# A nanobody on the strands and loops of desulfoferrodoxin

Target, desulfoferrodoxin from Spirochaetia: MAKKISFYRCNVCNSVVEVVEDGGHSLACCNQPMELLKAKVSGEGQEYHIPEIRHQNGLLYVNVGAKMHPQSEGHHISFITFVTKQTIRRSNLKNDGPATAVFTDKDHGDVYAYCNIHGIWKTSF

Starting nanobody: QVQLQESGGGLVQPGGSLRLSCAASGFTSNIGIEYWVRQAPEKGLEWVSVIFSDGGFPYYADSVKGRFTVSRDNAKNTLYLQMNSLKPEDAAQYYCAKTWLDDDGNRLDVRGQGTQVTVSS

Here is the predicted structure of the unmutated complex.
């Protein structure tokens, strides 16, 4: 079972934070509460956002979507995060390359992809 | 230490074909992800295809799916992009790139200098 992970977003400045240690209080940014992001596993746009994964030679290959997601300044996948029972590893993406990542594989985990327009999406295995 | 060199660009008529090559030099012992990205004048970068370094499971942008084929020759350490049924919209500077992990798990990236594709009647 993968570690619990929480992402929050400020809907004013669009900052996204990952909670590393939860103190039990609400988070605020820009004088308002941050939104807890709920990872989507299906729905409109899933063909561009659900992370596709492949296990090969001890590596986990990730491409965001069954169809390649666009990557531009205004519309992109910002990061891909692989969460296991023991570790959390994040690939920060550039706007000038594809929404892909490679990680050292594990038996189980959750893979998250965050789109700056369409929110956070998840695949589990 | 790793360098990428694109070749195969040029002038082609609409409907024509080109094959781009991307030769890697230096030591590239890590497995990773290789891809093609393009930039047309006054437009942002658009990545067009990706393939894993083991040669399997290519992905394509919708704008090129069915017309372009990405492939890799592992013995030559060379990435290819076969472009068929070219359209004026495909005219751009094409770059190849690679992303991989080093022995310590750090992400490394490299991109070539690019090769120009021009499509005109």
């Amino acid at each position: 079972m993968a570690k619990k992970i929480s992402f929050y977003r400020c809907n004013v400045c669009n900052s996204v934070v990952e909670v590393v240690e939860d103190g039990g209080h609400s988070l605020a940014c820009c004088n308002q509460p941050m939104e807890l992001l709920k990872a989507k596993v299906s729905g409109e746009g899933q063909e561009y956002h659900i992370p596709e994964i492949r296990h090969q030679n001890g590596l986990l290959y990730v491409n965001v979507g069954a169809k390649m997601h666009p990557q531009s300044e205004g519309h992109h996948i910002s990061f891909i995060t692989f969460v296991t029972k023991q570790t959390i590893r994040r690939s920060n993406l550039k706007n000038d390359g594809p929404a892909t990542a490679v990680f050292t594989d594990k038996d189980h985990g959750d893979v998250y992809a965050y789109c700056n327009i369409h929110g956070i999406w998840k695949t589990s295995f | 230490q790793v360098q990428l060199q694109e070749s195969g660009g040029g002038l082609v008529q609409p409907g024509g074909s080109l094959r781009l090559s991307c030769a890697a030099s230096g030591f590239t012992s890590n497995i990773g992800i290789e891809y093609w990205v393009r930039q047309a004048p006054e437009k942002g970068l658009e990545w067009v295809s990706v393939i894993f370094s083991d040669g399997g499971f290519p992905y394509y942008a919708d704008s090129v799916k069915g017309r372009f084929t990405v492939s890799r020759d592992n013995a030559k350490n060379t990435l290819y992009l076969q472009m068929n049924s070219l359209k004026p919209e495909d005219a751009a500077q094409y770059y190849c790139a690679k992303t991989w992990l080093d022995d310590d798990g750090n992400r490394l990236d490299v991109r070539g200098q690019g090769t120009q594709v021009t499509v005109s009647s």

The site consisted of target strands, bearing Arg54, Tyr61 and Thr100 to Phe103, and neighboring loops, bearing Met68 and Pro98. All three of the nanobody's complementarity-determining regions (CDRs) touched it, as did its framework residues Leu45 and Trp47. Numbering is sequential along each chain and follows no antibody scheme.

All structures and binding effects were computed; none was measured. Each candidate was made from, and compared with, the best design so far, called the reference.

## The Pro98 loop and its neighboring strands

Val50Asn lowered predicted binding. The CDR2 valine had rested against target Pro98, and asparagine did too, but binder Trp47 left target Gln71 and binder Arg111 approached the like charge of target Lys94. An amide beside a nonpolar ring probably gave up water without gaining a hydrogen bond in return. Valine stayed.

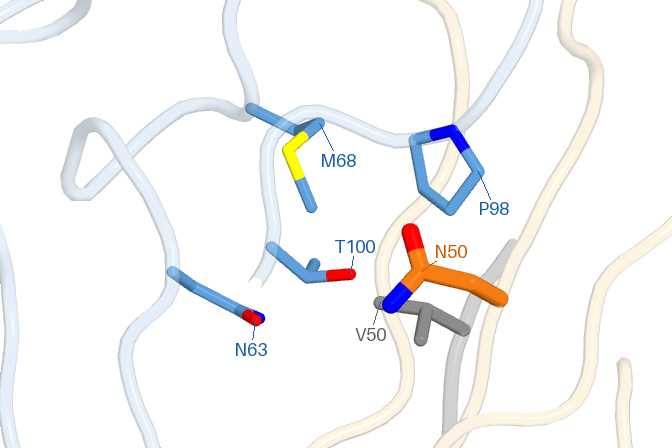
Val50Asn near target Met68 and Pro98, with the old side chain gray, the new one orange and target residues blue. Each close-up shows one of several predicted models, with close polar atoms joined by dashes; the description keeps to bonds found in a majority of the models.

For binding to the target, the combination of Ile33Thr, Tyr35Trp, Phe52Pro and Asp109Ser was predicted to be very harmful. In the reference, Ile33 of CDR1 lay across target Tyr61, Thr100, Ala101 and Val102, while Phe52 of CDR2 met target Arg54 and Tyr61. The candidate could not be placed reliably. Lost nonpolar surface was a plausible cause, though no single edit could be blamed.

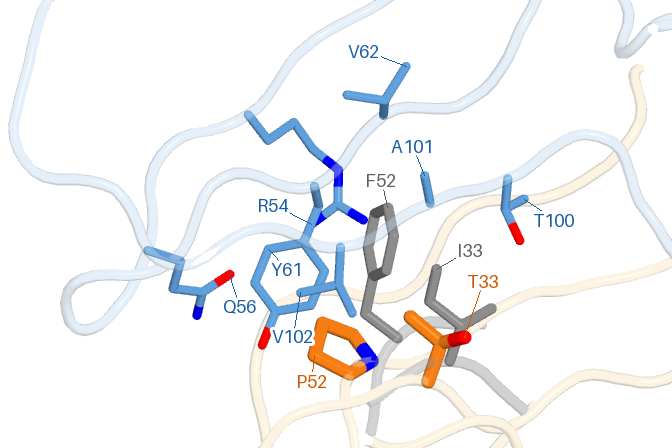
Ile33Thr and Phe52Pro with target Arg54, Tyr61 and Val102.

The variant carrying Tyr35Trp alone roughly matched the reference in predicted affinity. Either aromatic side chain at this CDR1 position lay against target Pro98, and the larger indole found no further partner. The edit was not retained.

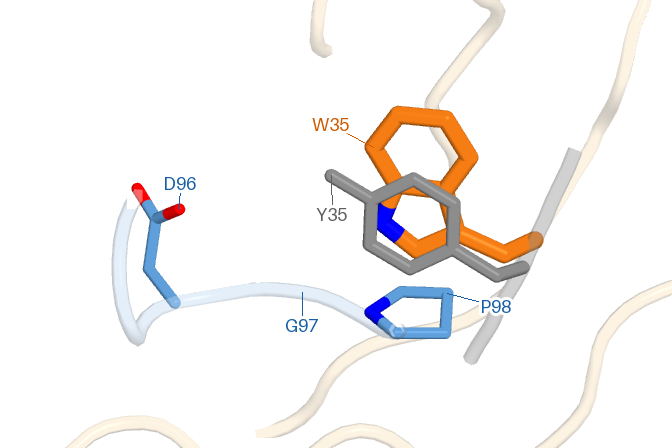
Tyr35Trp beside target Asp96, Gly97 and Pro98.

With Ile33Leu, Val50Lys, Phe52Leu and Phe57Ile, the direction of predicted binding was steeply downward. The set removed CDR2 rings that had touched target Arg54, reshaped the CDR1 contact with the strands, and put a charge where valine had met target Pro98. Without a dependable model of the complex, these possible costs could not be separated.

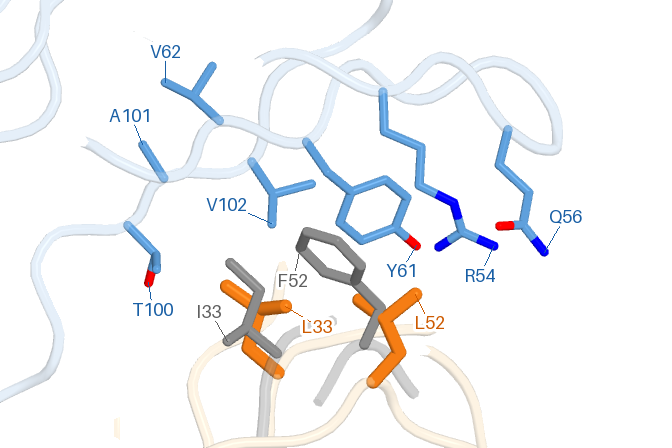
Ile33Leu and Phe52Leu with target Arg54, Tyr61 and Thr100.

Val50His was evaluated, and the computed verdict was neutral. Histidine kept target Pro98, reached Met68 and Thr100, and hydrogen-bonded to Asn63. Elsewhere, binder Asp54 lost its salt bridge to target Arg54, and binder Tyr59 and Leu101 parted from target Met68 and Phe103, respectively. Unlike asparagine, this polar residue found a partner, but gains and losses apparently balanced. The reference stood.

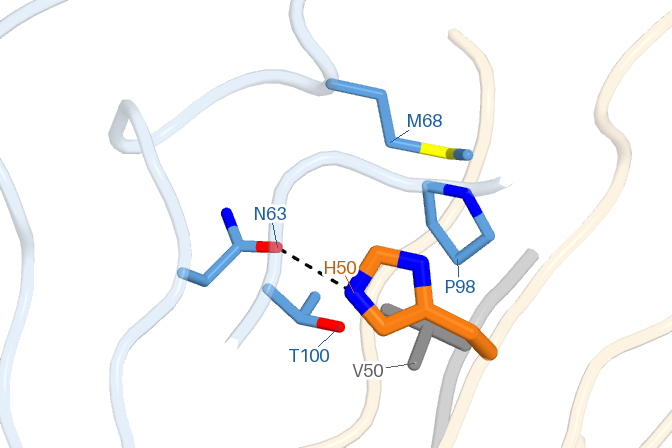
Val50His among target Asn63, Met68, Pro98 and Thr100.

Tyr35Arg sent predicted binding sharply down. Tyrosine had covered target Pro98, whereas arginine yielded no trustworthy bound arrangement. Since tryptophan had been tolerated, the proline seemed to favor an aromatic face over a flexible, charged chain.

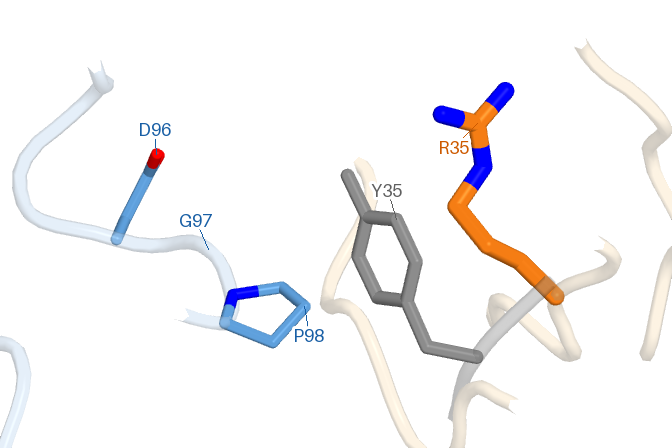
Tyr35Arg and the target loop from Asp96 to Pro98.

Leu101Trp, in CDR3, was harmful to modelled binding. Leucine had touched target Val102 and Phe103, but tryptophan held only Val102. Binder Ile33 also lost target Ala101, although binder Asp54 gained a hydrogen bond to target Tyr61. The rigid indole may have fitted this strand less well than a compact, branched chain.

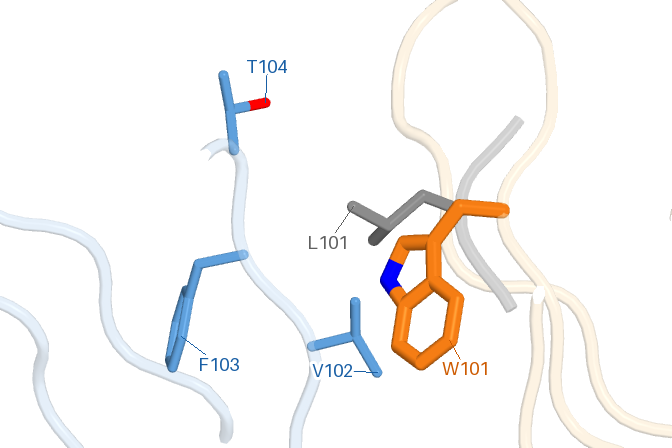
Leu101Trp beside target Val102, Phe103 and Thr104.

The variant combining Ile33Leu, Tyr35Phe, Val50Ile and Phe52Tyr showed a loss of predicted affinity. The original residues had covered a target patch including Tyr61, Pro98 and Val102; the placement of their replacements was uncertain. Every edit was conservative, which suggested that shape mattered here as well as chemical class. The starting design remained the reference.

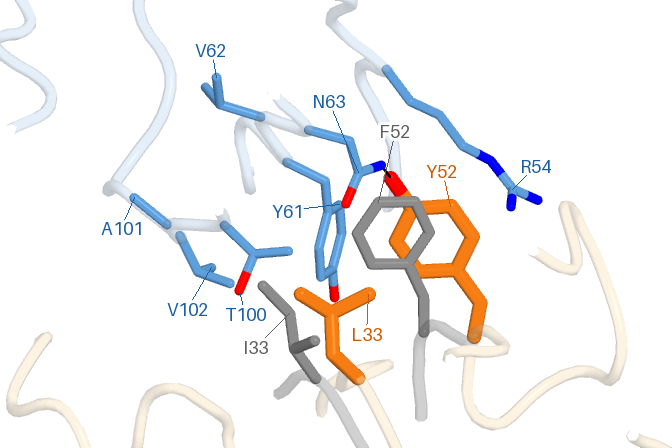
Ile33Leu and Phe52Tyr with target Tyr61, Asn63 and Val102.

## The strand surface from Val102 to Leu59

With Thr99Ile, predicted binding moved strongly upward. The CDR3 threonine had made no lasting target contact, and isoleucine only grazed target Thr100 and Val102. Binder Tyr59 gained target Ala66 and binder Arg111 bonded to the backbone of target Asp96, while binder Trp47 lost target Met68. These modest changes hardly explained so large an effect; isoleucine may have helped support the binding loops. This candidate became the reference.

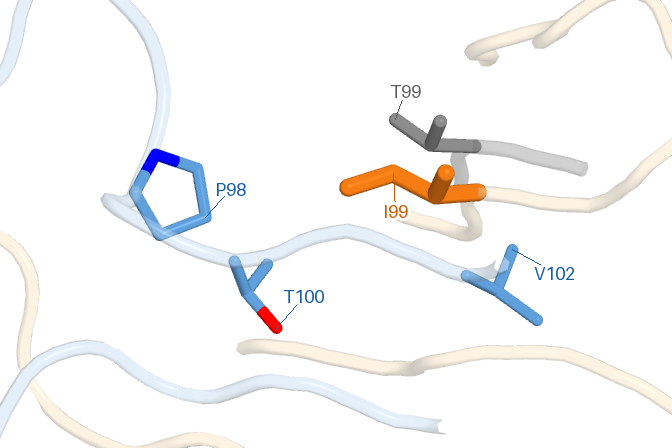
Thr99Ile near target Pro98, Thr100 and Val102.

Gly32Leu was judged neutral for predicted binding. Where the CDR1 glycine had brushed target Tyr61, leucine settled against Leu59 and Val102. Binder Phe52 gained target Thr100, but binder Tyr59 lost a hydrogen bond to target Glu52. The extra nonpolar contact brought no net advantage, and glycine stayed.

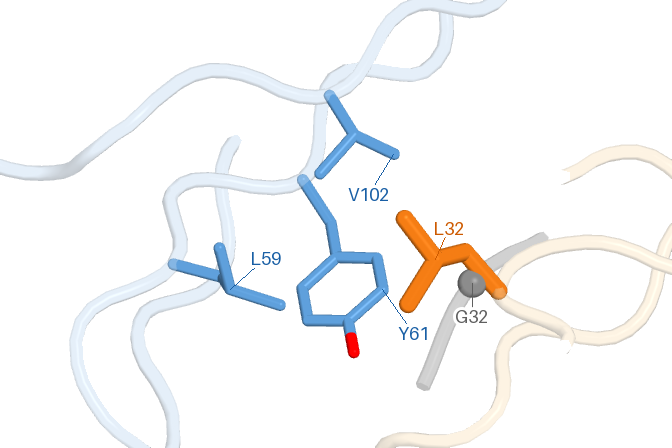
Gly32Leu with target Leu59, Tyr61 and Val102.

Ile99Val brought predicted binding down. Shorter by one carbon, valine lost the light contact with target Thr100 and Val102, while binder Trp47 regained target Met68. Valine is about the size of threonine, so isoleucine's advantage over both probably depended on reach as well as nonpolar character. Ile99 was kept.

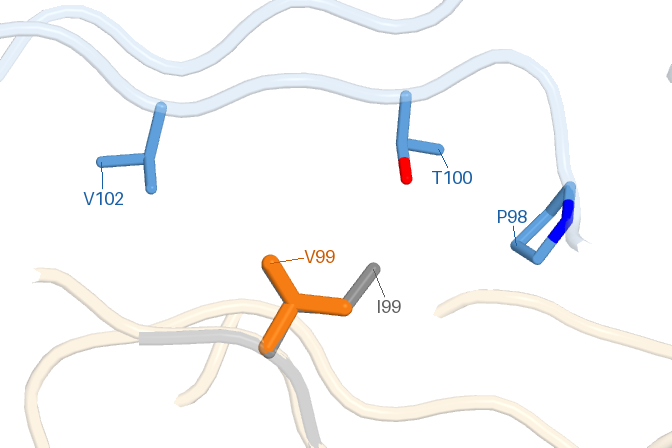
Ile99Val near target Pro98, Thr100 and Val102.

## The polar margins at Asn57, Asn63 and Arg89

For binding to the target, Ile31Glu was predicted to be beneficial. This CDR1 residue still lay against target Leu59 and now also hydrogen-bonded to Asn57. The backbone of binder Gly32 gained a bond to target Tyr61, while binder Arg111 lost its bond to the target Asp96 backbone. Glutamate seemed to suit this boundary, offering methylene groups for packing and a carboxylate for the polar rim. The edit joined the reference.

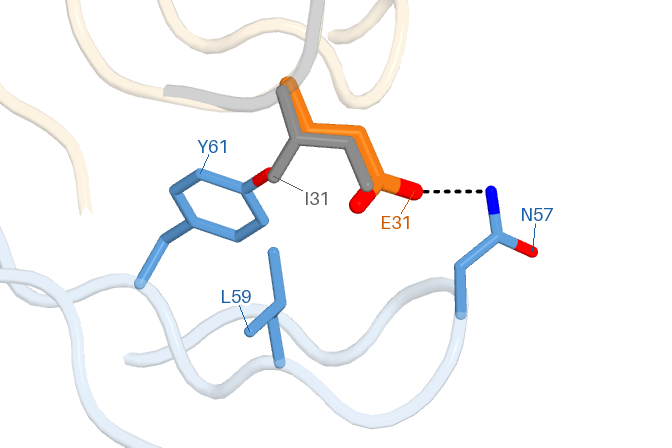
Ile31Glu with target Asn57, Leu59 and Tyr61.

The Arg107Gln variant came out level in predicted affinity. In CDR3, glutamine preserved the hydrogen bond to target Ser91, exchanged a bond to the Thr100 backbone for one to the Val102 backbone, and touched Ala101 and Val102. Binder Ile33 meanwhile lost target Val102. A long hydrogen-bonding chain apparently served with or without a charge, and arginine remained.

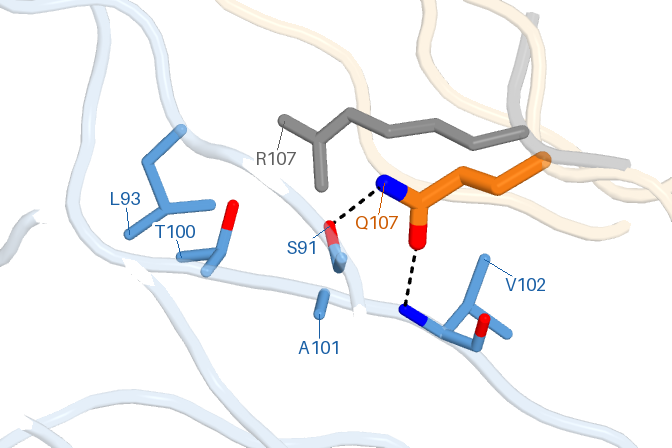
Arg107Gln with target Ser91, Thr100, Ala101 and Val102.

Together, Gly56Asp, Phe57Arg and Pro58Thr in CDR2 and Gly105Gln in CDR3 moved predicted binding upward. Binder Gln105 kept glycine's backbone bond to target Arg89 and added side-chain bonds to Arg89 and Thr104. Binder Phe57 had bonded through its backbone to target Arg54; arginine instead lay against that residue, despite their like charges, and bonded to target Asn63. Binder Asp56 and Thr58 had no persistent target partners, while binder Asp109 gained a backbone bond to target Lys94. The added polar contacts plausibly helped, but no edit was tested alone. All four entered the reference.

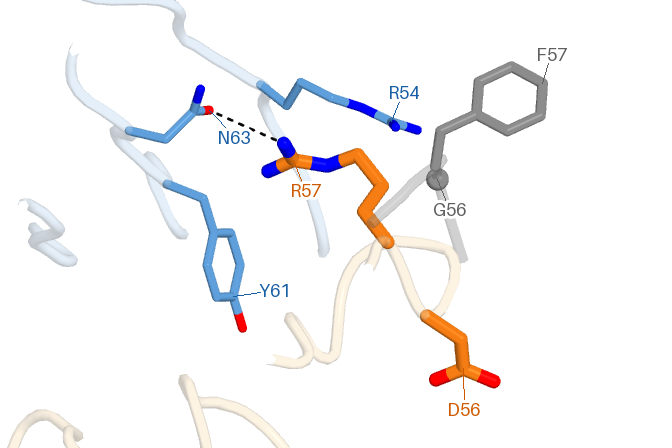
Phe57Arg and Gly56Asp with target Arg54, Tyr61 and Asn63.

Glu31Asn was assessed, and the prediction was unfavorable. In the reference, glutamate hydrogen-bonded to target Gln56, Asn57 and Tyr61. Asparagine kept only the Asn57 bond and the contact with Leu59. Farther away, binder Arg107 lost its bond to the target Thr100 backbone, and binder Asp109 loosened its hold on target Lys94. The longer, charged side chain probably spanned the polar rim better, and it stayed.

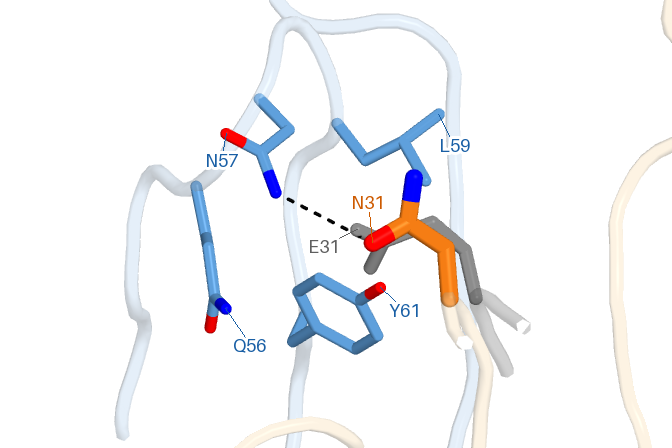
Glu31Asn among target Gln56, Asn57, Leu59 and Tyr61.

## The nonpolar contacts at Met68, Pro98 and Phe103

The combination of Tyr35Phe, Val50Met, Phe52Trp and Leu101Trp greatly reduced predicted binding. Binder Met50 extended to target Met68 and Thr100, but binder Trp52 kept only Tyr61 of phenylalanine's target partners, and binder Trp101 traded target Phe103 for Ala101. The nanobody shifted, bringing its Asp62 to target Tyr48 and pulling its Glu31 from target Asn57 and Leu59. The added bulk may have forced it to sit differently.

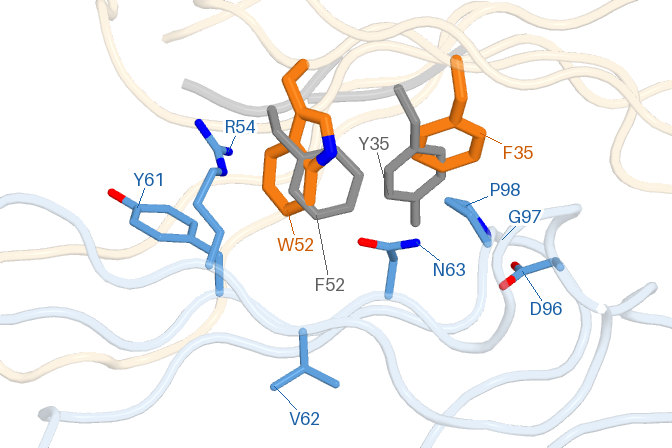
Phe52Trp and Tyr35Phe with target Tyr61, Gly97 and Pro98.

Leu101Tyr alone was very harmful to computed binding. Tyrosine hydrogen-bonded to target Ser91 and the Val102 backbone but, like tryptophan, lost Phe103. Bonds from binder Trp47 to the target Asp96 backbone and from the binder Gln105 side chain to target Arg89 also disappeared. The new hydrogen bonds, and some added packing elsewhere, apparently could not pay for accommodating a ring here. Leucine stayed.

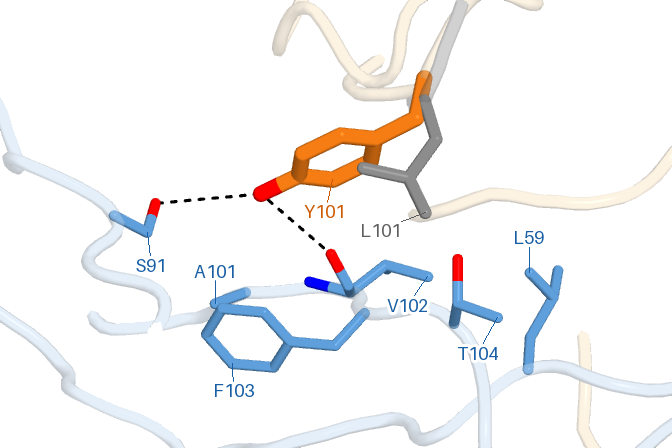
Leu101Tyr with target Ser91, Val102 and Phe103.

The variant with Tyr35Phe, Tyr59Phe, Asp104Glu and Asp109Leu was on a par with the reference in predicted affinity. Binder Phe35 covered target Gly97 and Pro98, and binder Phe59 stayed against target Met68 while replacing a hydrogen bond to Asn63 with packing. In CDR3, Glu104 lost a faint contact with target Arg89, and Leu109 gave up the salt bridge and other contacts with target Lys94. Added packing by binder Val50, Phe52 and Gln105 may have compensated. The set was not adopted.

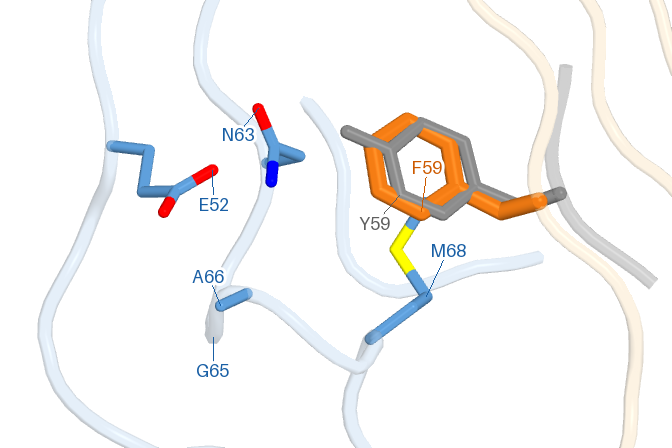
Tyr59Phe with target Glu52, Asn63 and Met68.

## The interface as a whole

The best design carried Ile31Glu, Gly56Asp, Phe57Arg, Pro58Thr, Thr99Ile and Gly105Gln. Its modelled interface was confident, and its predicted binding ranked far above that of the start.

Final nanobody: QVQLQESGGGLVQPGGSLRLSCAASGFTSNEGIEYWVRQAPEKGLEWVSVIFSDGDRTYYADSVKGRFTVSRDNAKNTLYLQMNSLKPEDAAQYYCAKIWLDDDQNRLDVRGQGTQVTVSS

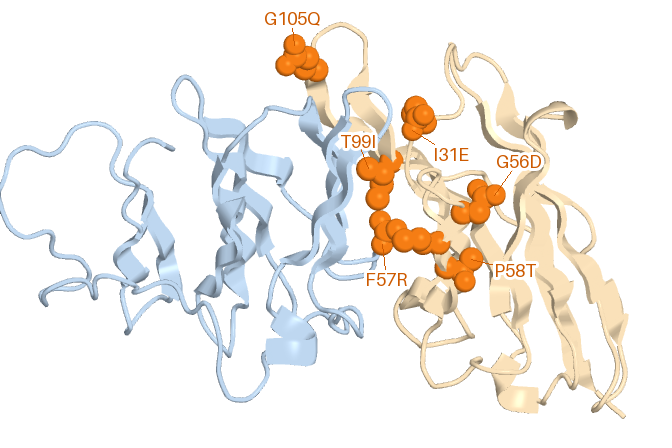
The final complex, with the target pale blue, the binder pale orange and side chains that differ from the start as orange spheres.

The predictions favored a closely fitted nonpolar center: an aromatic residue at binder position 35 over target Pro98, leucine at 101 against target Val102 and Phe103, and isoleucine at 99 in preference to threonine or valine. Binder Ile33 and Phe52 covered the area around target Tyr61, although they were edited only in groups, and framework Trp47 lay against the target loops. Binder position 50 accepted valine or histidine.

At the margins, the predictions favored long hydrogen-bonding side chains on the binder: glutamate at 31, arginine or glutamine at 107, and the set that included Arg57 and Gln105. They disfavored arginine at 35, asparagine at 31 or 50, large aromatic rings at 101, and reshaping several central residues at once.